A nanobody against a Microviridae packaging protein

The target is a packaging protein from Microviridae, or possibly one domain of it: MILCKYTIYDSALEAYHQDYSLENDAIALRQFADMANEETQIAKNPEDYSLWRIGTFETTTGELTPEEPTCIAKAHERCDTIQKNKK

The starting nanobody, numbered sequentially like the target and not by an antibody scheme, is: QVQLQESGGGLVQAGGSLRLSCAASGYTSLIILMAWYRQAPGKEREFVAAILLNGQTEYADSVKGRFTISRDNAKNTVYLQMNSLKPEDTAVYYCAAYAIARGRLRKYWGQGTQVTVSS

A model of the two together, with the target as the first chain:
């Protein structure tokens, strides 16, 4: 079984949280979005936190494969880096 | 400010099917995830299914293989196709949406639609 590896970046601390594994981005985003709506540090300071996918883990072999960090969500805006103009 | 309206609930016999709809309106923000939750009498609200903007889906184990979530991008509408319904699926089904609004990721709820599965 292949799991995805995630972490949360705290830009005020310039540090990543301990990584964790989930089945896919839909699960990871739902959990992150719920944290951003609860009485948490993420909810209090949404501009500081972002969710990143950083690799995969194969549960049968124990193999960890790092990947280029991909922003899945920010707690205050989308991860899109390019905002194309309208027409 | 996102407004959600569920429809399609009703009474159905065990083994039957229903299709729920949730239409989003009254918004200026991008909805990045839509979900269904349900709450049976005397129980806590529980997750049922979710769909991301990119089409990825998530299902609770209790509904995998029986329920299918889908969306119509043009209408900002999500659907829950519920097949092989069981009495245990009896609940009020709530739509939820997550959108960026007023500088943060926010969650919005619909009013709910009743699903009753008779044995």
């Amino acid at each position: 079984m292949i799991l995805c590896k995630y972490t949360i970046y705290d830009s005020a601390l310039e540090a990543y949280h301990q990584d964790y594994s989930l089945e896919n981005d839909a699960i990871a985003l739902r959990q992150f979005a719920d944290m951003a709506n609860e009485e948490t540090q993420i909810a209090k300071n949404p501009e500081d936190y972002s969710l990143w996918r950083i690799g995969t883990f194969e549960t049968t072999t124990g193999e960890l494969t790092p990947e280029e960090p991909t922003c899945i969500a920010k707690a205050h805006e989308r991860c899109d880096t390019i905002q194309k103009n309208k027409k | 400010q996102v407004q959600l309206q569920e429809s399609g609930g009703g009474l159905v016999q065990a083994g039957g099917s229903l299709r729920l709809s949730c239409a989003a309106s009254g918004y200026t923000s991008l909805i990045i995830l839509m979900a269904w939750y349900r709450q049976a009498p005397g129980k806590e609200r529980e997750f049922v299914a979710a769909i991301l903007l990119n089409g990825q889906t998530e299902y609770a184990d209790s509904v995998k293989g029986r329920f299918t979530i889908s969306r119509d991008n043009a209408k900002n509408t999500v659907y829950l196709q519920m097949n092989s319904l069981k009495p245990e699926d009896t609940a009020v089904y709530y739509c939820a949406a997550y959108a960026i609004a007023r500088g943060r990721l926010r969650k919005y709820w619909g009013q709910g639609t009743q699903v009753t599965v008779s044995s």

All structures here, and all judgments of how a change affects binding, are computed rather than measured.

The first variant carries S29D, in CDR1, and is a poorer predicted binder than the starting sequence, which serves as the parent sequence. The serine has no lasting contact with the target, yet with aspartate the model cannot place the nanobody reliably. The contacts do not explain the result.

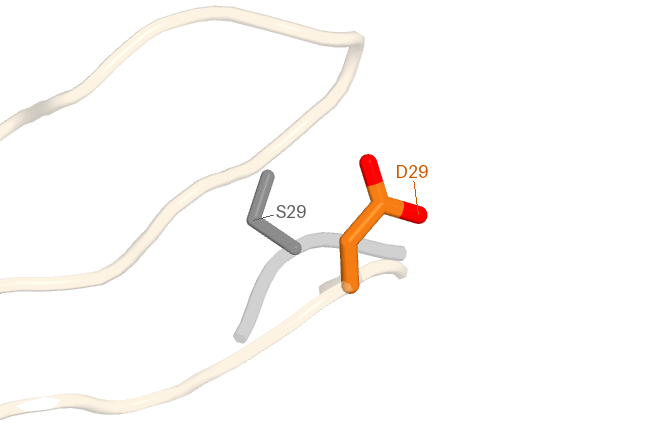
S29D overlaid on the parent pose, with the old side chain gray and the new one orange; target residues, blue in close-ups, are too distant to appear here. Here and below, any dashes link polar atoms that lie close in one sampled model; the discussion ignores those that don't recur across predictions.

Y98R, in CDR3, weakens predicted binding. The tyrosine lies against A33 on a target helix and hydrogen-bonds to the neighboring D34. Arginine could in principle pair with that aspartate, but no dependable complex emerges, which suggests that a positive charge cannot stand in for the ring and its hydroxyl.

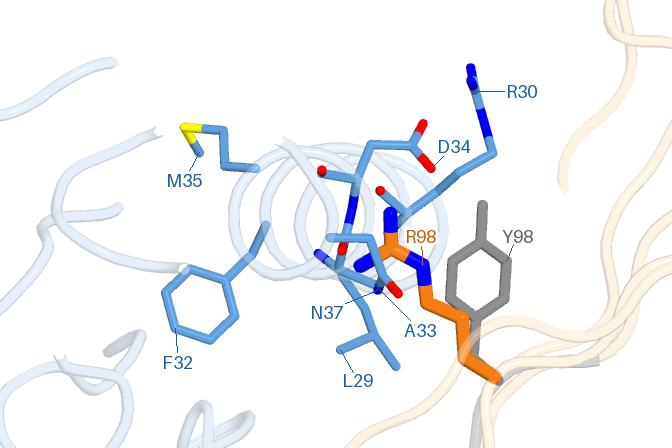
Y98R overlaid on the parent pose, with target R30, A33, D34 and N37.

With L52W, in CDR2, the modelled interface deteriorates. Leucine fits against target D25, A26 and L29, whereas the tryptophan variant has no well-defined position on the target. The indole is probably too large for this patch of helix.

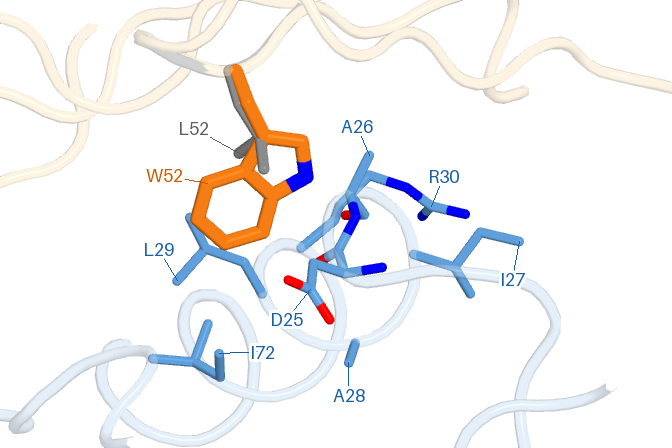
L52W overlaid on the parent pose, with target D25, A26 and L29.

The Y98Q variant is less likely to bind, by the model, and its placement is uncertain. Glutamine could still donate a hydrogen bond to target D34, but it has no flat face to lay on A33. Taken with the arginine result, this implies that the aromatic ring matters.

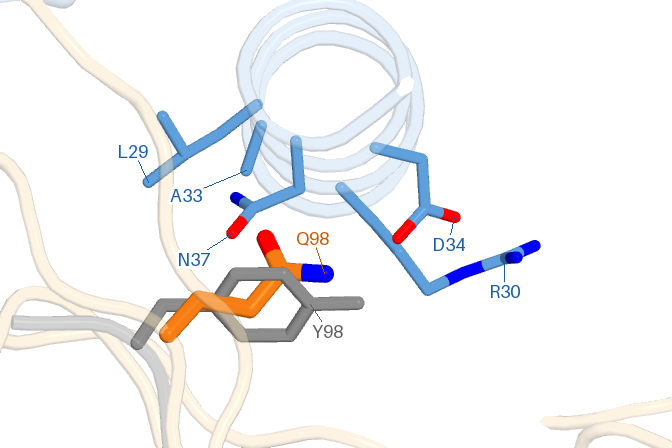
Y98Q overlaid on the parent pose, with target R30, A33 and D34.

R104K, in CDR3, reduces predicted binding. The arginine hydrogen-bonds to the backbone of target A43 and rests against P46. Lysine keeps the charge but gives no reliable pose, so the reach and planar shape of the guanidinium group seem to count for more than charge alone.

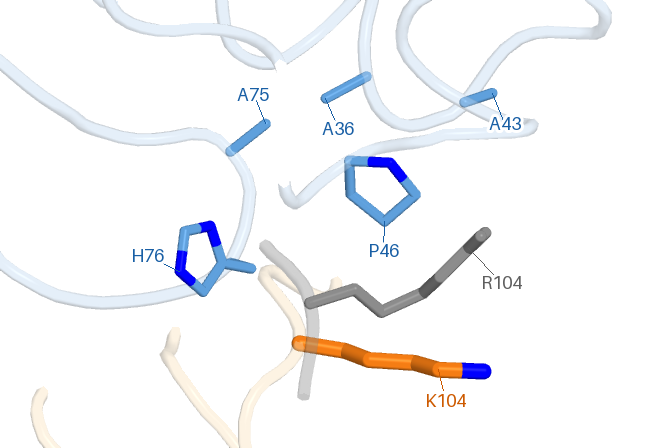
R104K overlaid on the parent pose, with target A36, A43 and P46.

Predicted binding is weaker with L105D, also in CDR3. The leucine side chain covers target A33 and A75, while its backbone hydrogen-bonds to target N37 and to the backbone of A75. With aspartate the model settles on no clear complex, plausibly because burying a carboxylate against alanines is costly.

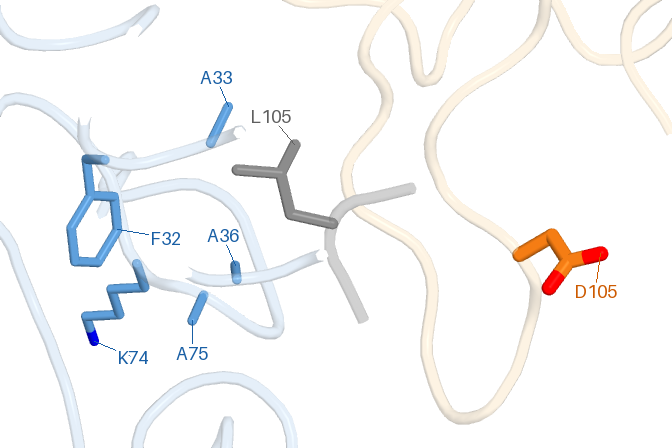
L105D overlaid on the parent pose, with target F32, A33 and A75.

R104L gives a poorer predicted binder. Leucine might preserve nonpolar contact with target P46, but its side chain cannot donate the arginine's hydrogen bond to the A43 backbone. The variant's pose is too uncertain for new contacts to be assigned.

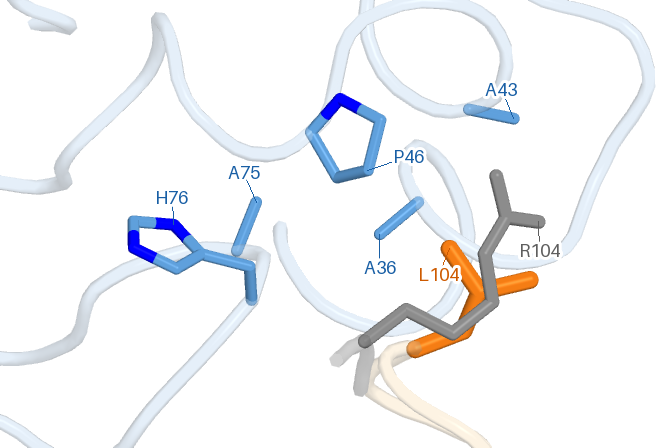
R104L, with target A36, A43 and P46.

When the change is R104E, the modelled interface deteriorates, leaving no trustworthy arrangement of the two chains. Glutamate reverses the charge and offers only hydrogen-bond acceptors, a likely mismatch for the backbone carbonyl of target A43.

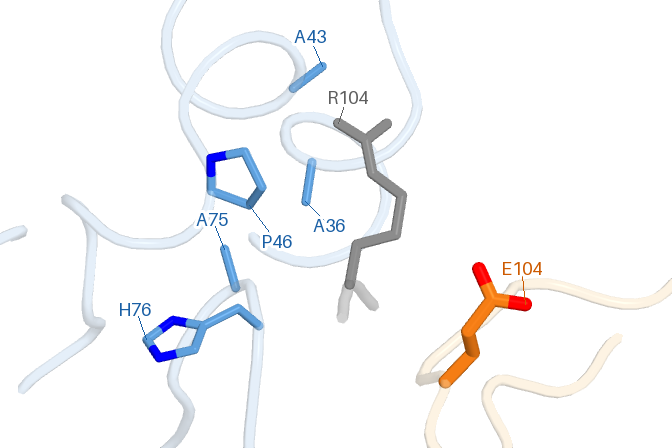
R104E overlaid on the parent pose, with target A36, A43 and P46.

R104Y makes the nanobody less likely to bind, by the model. Aromatic rings often stack on prolines such as target P46, but this variant finds no secure placement. Lysine, leucine, glutamate and tyrosine all fall short, perhaps because none combines length, flatness and hydrogen-bond donors as arginine does.

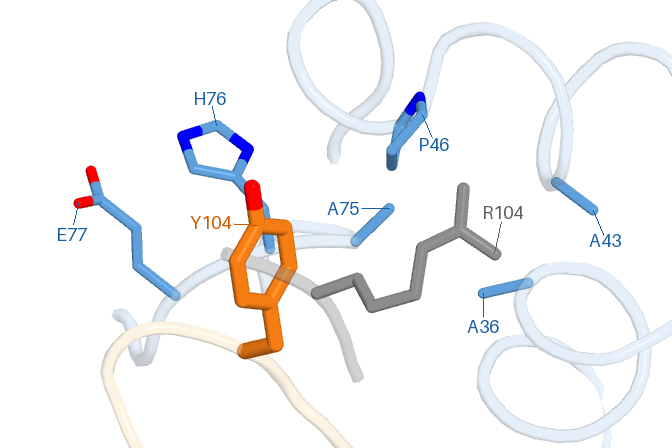
R104Y, with target A43, P46, H76 and E77.

With I32L, in CDR1, predicted binding is much stronger, and the variant becomes the parent sequence. Both isomers touch target L29, and the contact gained lies elsewhere, between binder Q56 and target N24. Moving the side-chain branch away from the backbone may let the loops seat more comfortably, although the contacts hardly account for so large an effect.

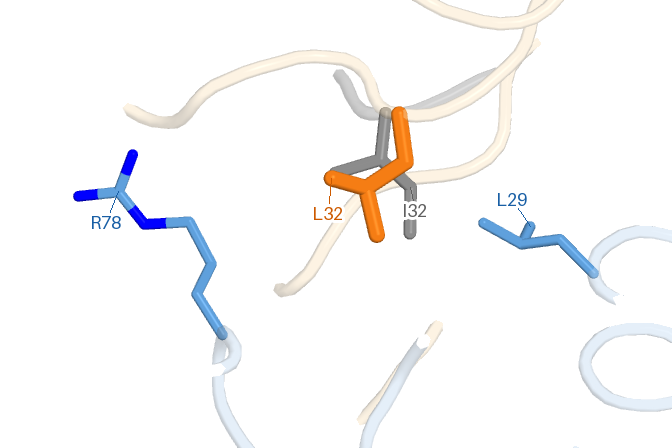
I32L, with target L29 and R78.

L33P, at the next position in CDR1, yields a far poorer predicted binder. The leucine nestles among target A26, L29 and R30, and the proline variant cannot be positioned with any certainty. Proline has less reach, lacks the amide hydrogen and restricts the backbone, so both packing and local conformation may suffer.

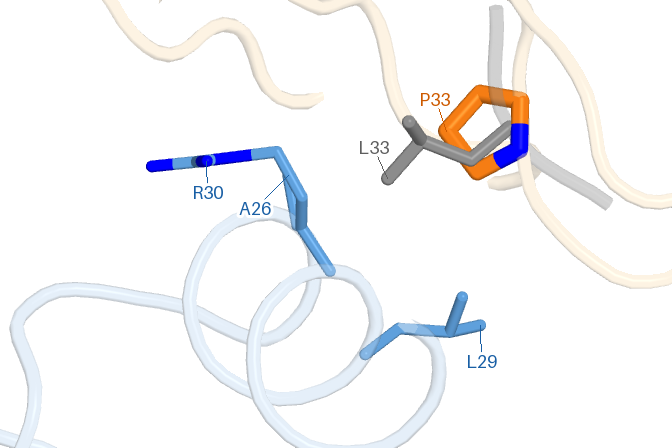
L33P overlaid on the parent pose, with target A26, L29 and R30.

K107Y, in CDR3, greatly reduces predicted binding. The lysine forms a salt bridge with target D34 and lies along target N37, to which its backbone also hydrogen-bonds. Tyrosine gives no convincing complex, and the loss of the charge pair is a likely reason.

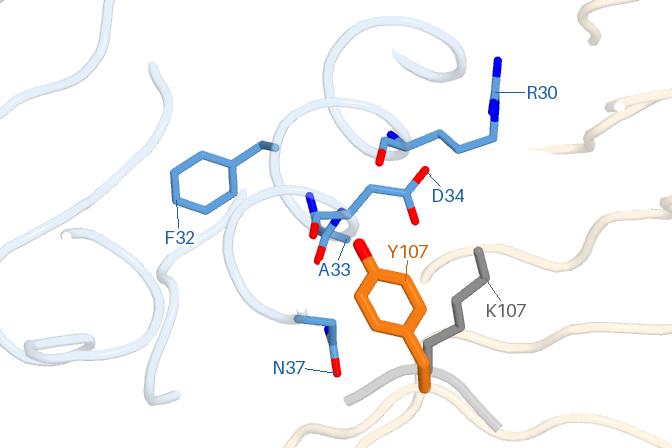
K107Y overlaid on the parent pose, with target A33, D34 and N37.

L53Y, in CDR2, greatly improves the modelled interface and joins I32L in the parent sequence. The leucine has no persistent partner, whereas tyrosine reaches target I82. Meanwhile binder I100 loses contact with target R78, and binder R104 loses a hydrogen bond to the backbone of target A36. The new nonpolar contact between ring and isoleucine appears to outweigh these losses.

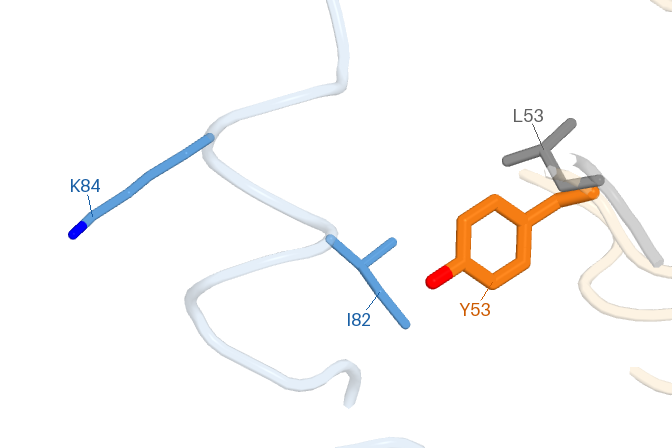
L53Y, with target I82 and K84.

The L33W variant is far less likely to bind, by the model, and has no settled pose. The space that leucine occupies against target A26, L29 and R30 probably cannot hold an indole. Together with the proline result, this points to a need for a medium-sized aliphatic side chain on an unstrained backbone.

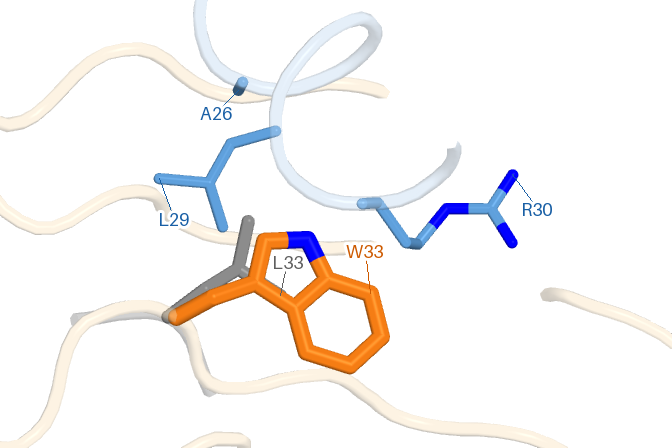
L33W overlaid on the parent pose, with target A26, L29 and R30.

Q56S, in CDR2, makes predicted binding much weaker. Glutamine lies against target N24 and D25 and hydrogen-bonds to the backbone of D25 and A26, at the start of a helix, while serine merely touches A26. Elsewhere, binder N54 gains a hydrogen bond to target D25 and binder R104 regains its bond to the target A36 backbone, but binder Y98 loses its packing against target D34. Serine seems too short to engage the helix end, and the new bonds do not make up the difference.

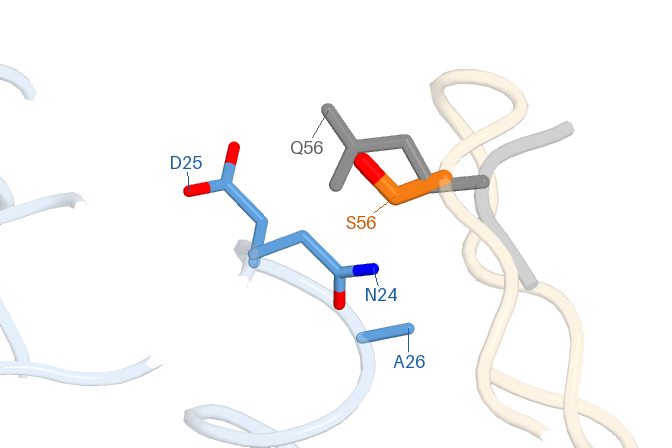
Q56S, with target N24, D25 and A26.

With R106N, in CDR3, predicted binding is essentially unchanged, and the parent sequence keeps its arginine. Either residue only grazes target N37. Although its neighbors in the loop are closely engaged, this side chain appears to contribute little.

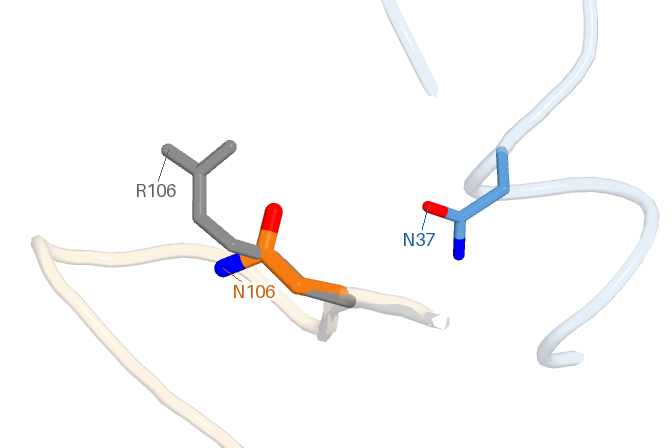
R106N, with target N37.

R104Y, now made in the parent sequence carrying I32L and L53Y, gives a far poorer predicted binder. Tyrosine preserves the contact with target P46 but loses the hydrogen bond to the A43 backbone. This supports the inference that covering the proline is not enough without the polar interaction.

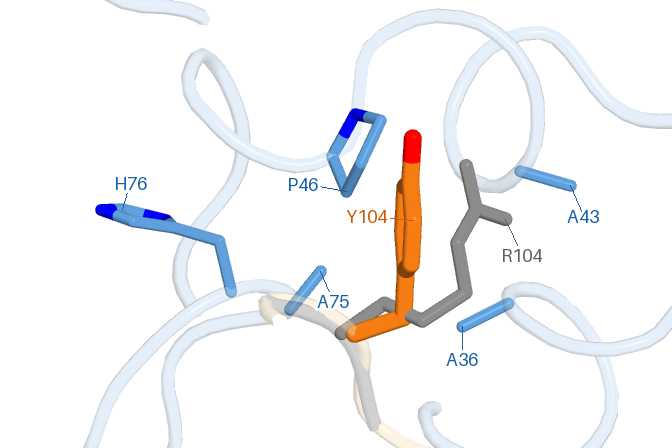
R104Y, with target A36, A43, P46, A75 and H76.

With L105Q the modelled interface deteriorates sharply. Glutamine retains the contact with target A33 and the backbone pairing with A75, and adds a hydrogen bond to the backbone of target K74. It gives up the leucine's packing against target F32 and A75, however, and the backbone of binder K107 loses its bond to target N37. As with aspartate, a polar group seems a poor exchange for hydrophobic fit at this site.

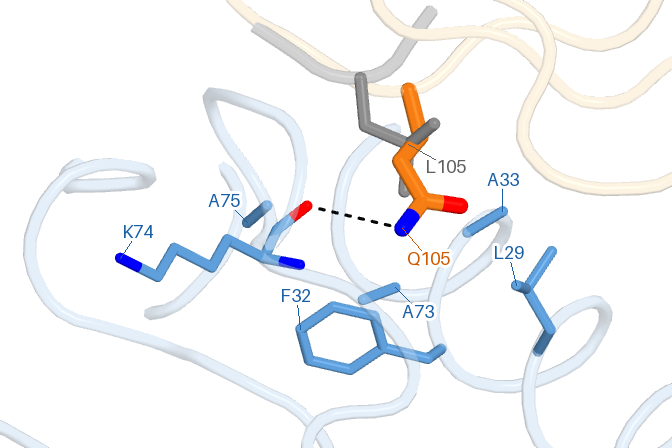
L105Q, with target F32, A33, K74 and A75.

Y53W weakens predicted binding, so the tyrosine stays. Both rings lie against target I82, and the contacts do not distinguish them. Tyrosine may offer the reach that leucine lacks without the bulk of tryptophan.

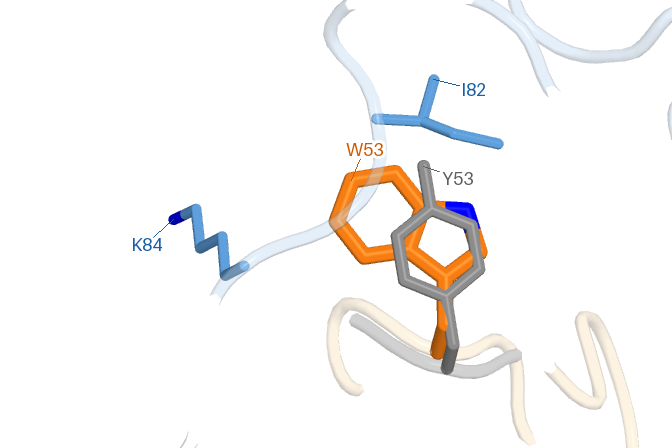
Y53W, with target I82 and K84.

The best design of the series carries I32L and L53Y. It is a far better predicted binder than the starting sequence, and its interface is modelled with confidence.

Its sequence is: QVQLQESGGGLVQAGGSLRLSCAASGYTSLILLMAWYRQAPGKEREFVAAILYNGQTEYADSVKGRFTISRDNAKNTVYLQMNSLKPEDTAVYYCAAYAIARGRLRKYWGQGTQVTVSS

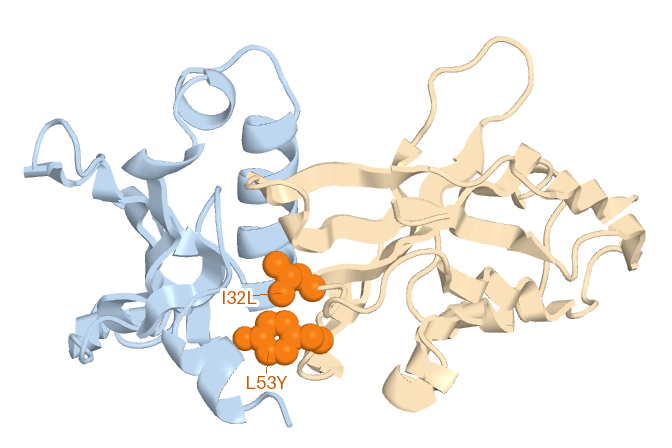
The whole final complex, with the target pale blue, the binder pale orange and the side chains that differ from the start as orange spheres.

The predictions favor a binder that covers the helical stretch of the target from D25 to N37 with closely fitting nonpolar side chains. Leucines at binder positions 33 and 52 sit against target A26 and L29, and another at 105 spans target F32, A33 and A75. Tyrosine is preferred at binder position 98, where it both packs on the helix and bonds to target D34, and at 53, where it extends the interface to target I82. At binder position 32, leucine is strongly favored over isoleucine, and in the final model it rests against target R78.

Around this core, the predictions favor long polar side chains: binder Q56 for the target backbone at D25 and A26, binder R104 for the backbone at A43, and binder K107 for the charge of D34. Binder Y37, F47 and E58 also engage target R30, and binder I100 meets target H76 and E77, though no variant tests these positions. Binder position 106 tolerates asparagine. The changes to avoid, by the model, are tryptophan at 33, 52 or 53, proline at 33, a polar or charged residue at 105, a short side chain at 56, aspartate at 29, and loss of the ring at 98, the guanidinium group at 104 or the positive charge at 107.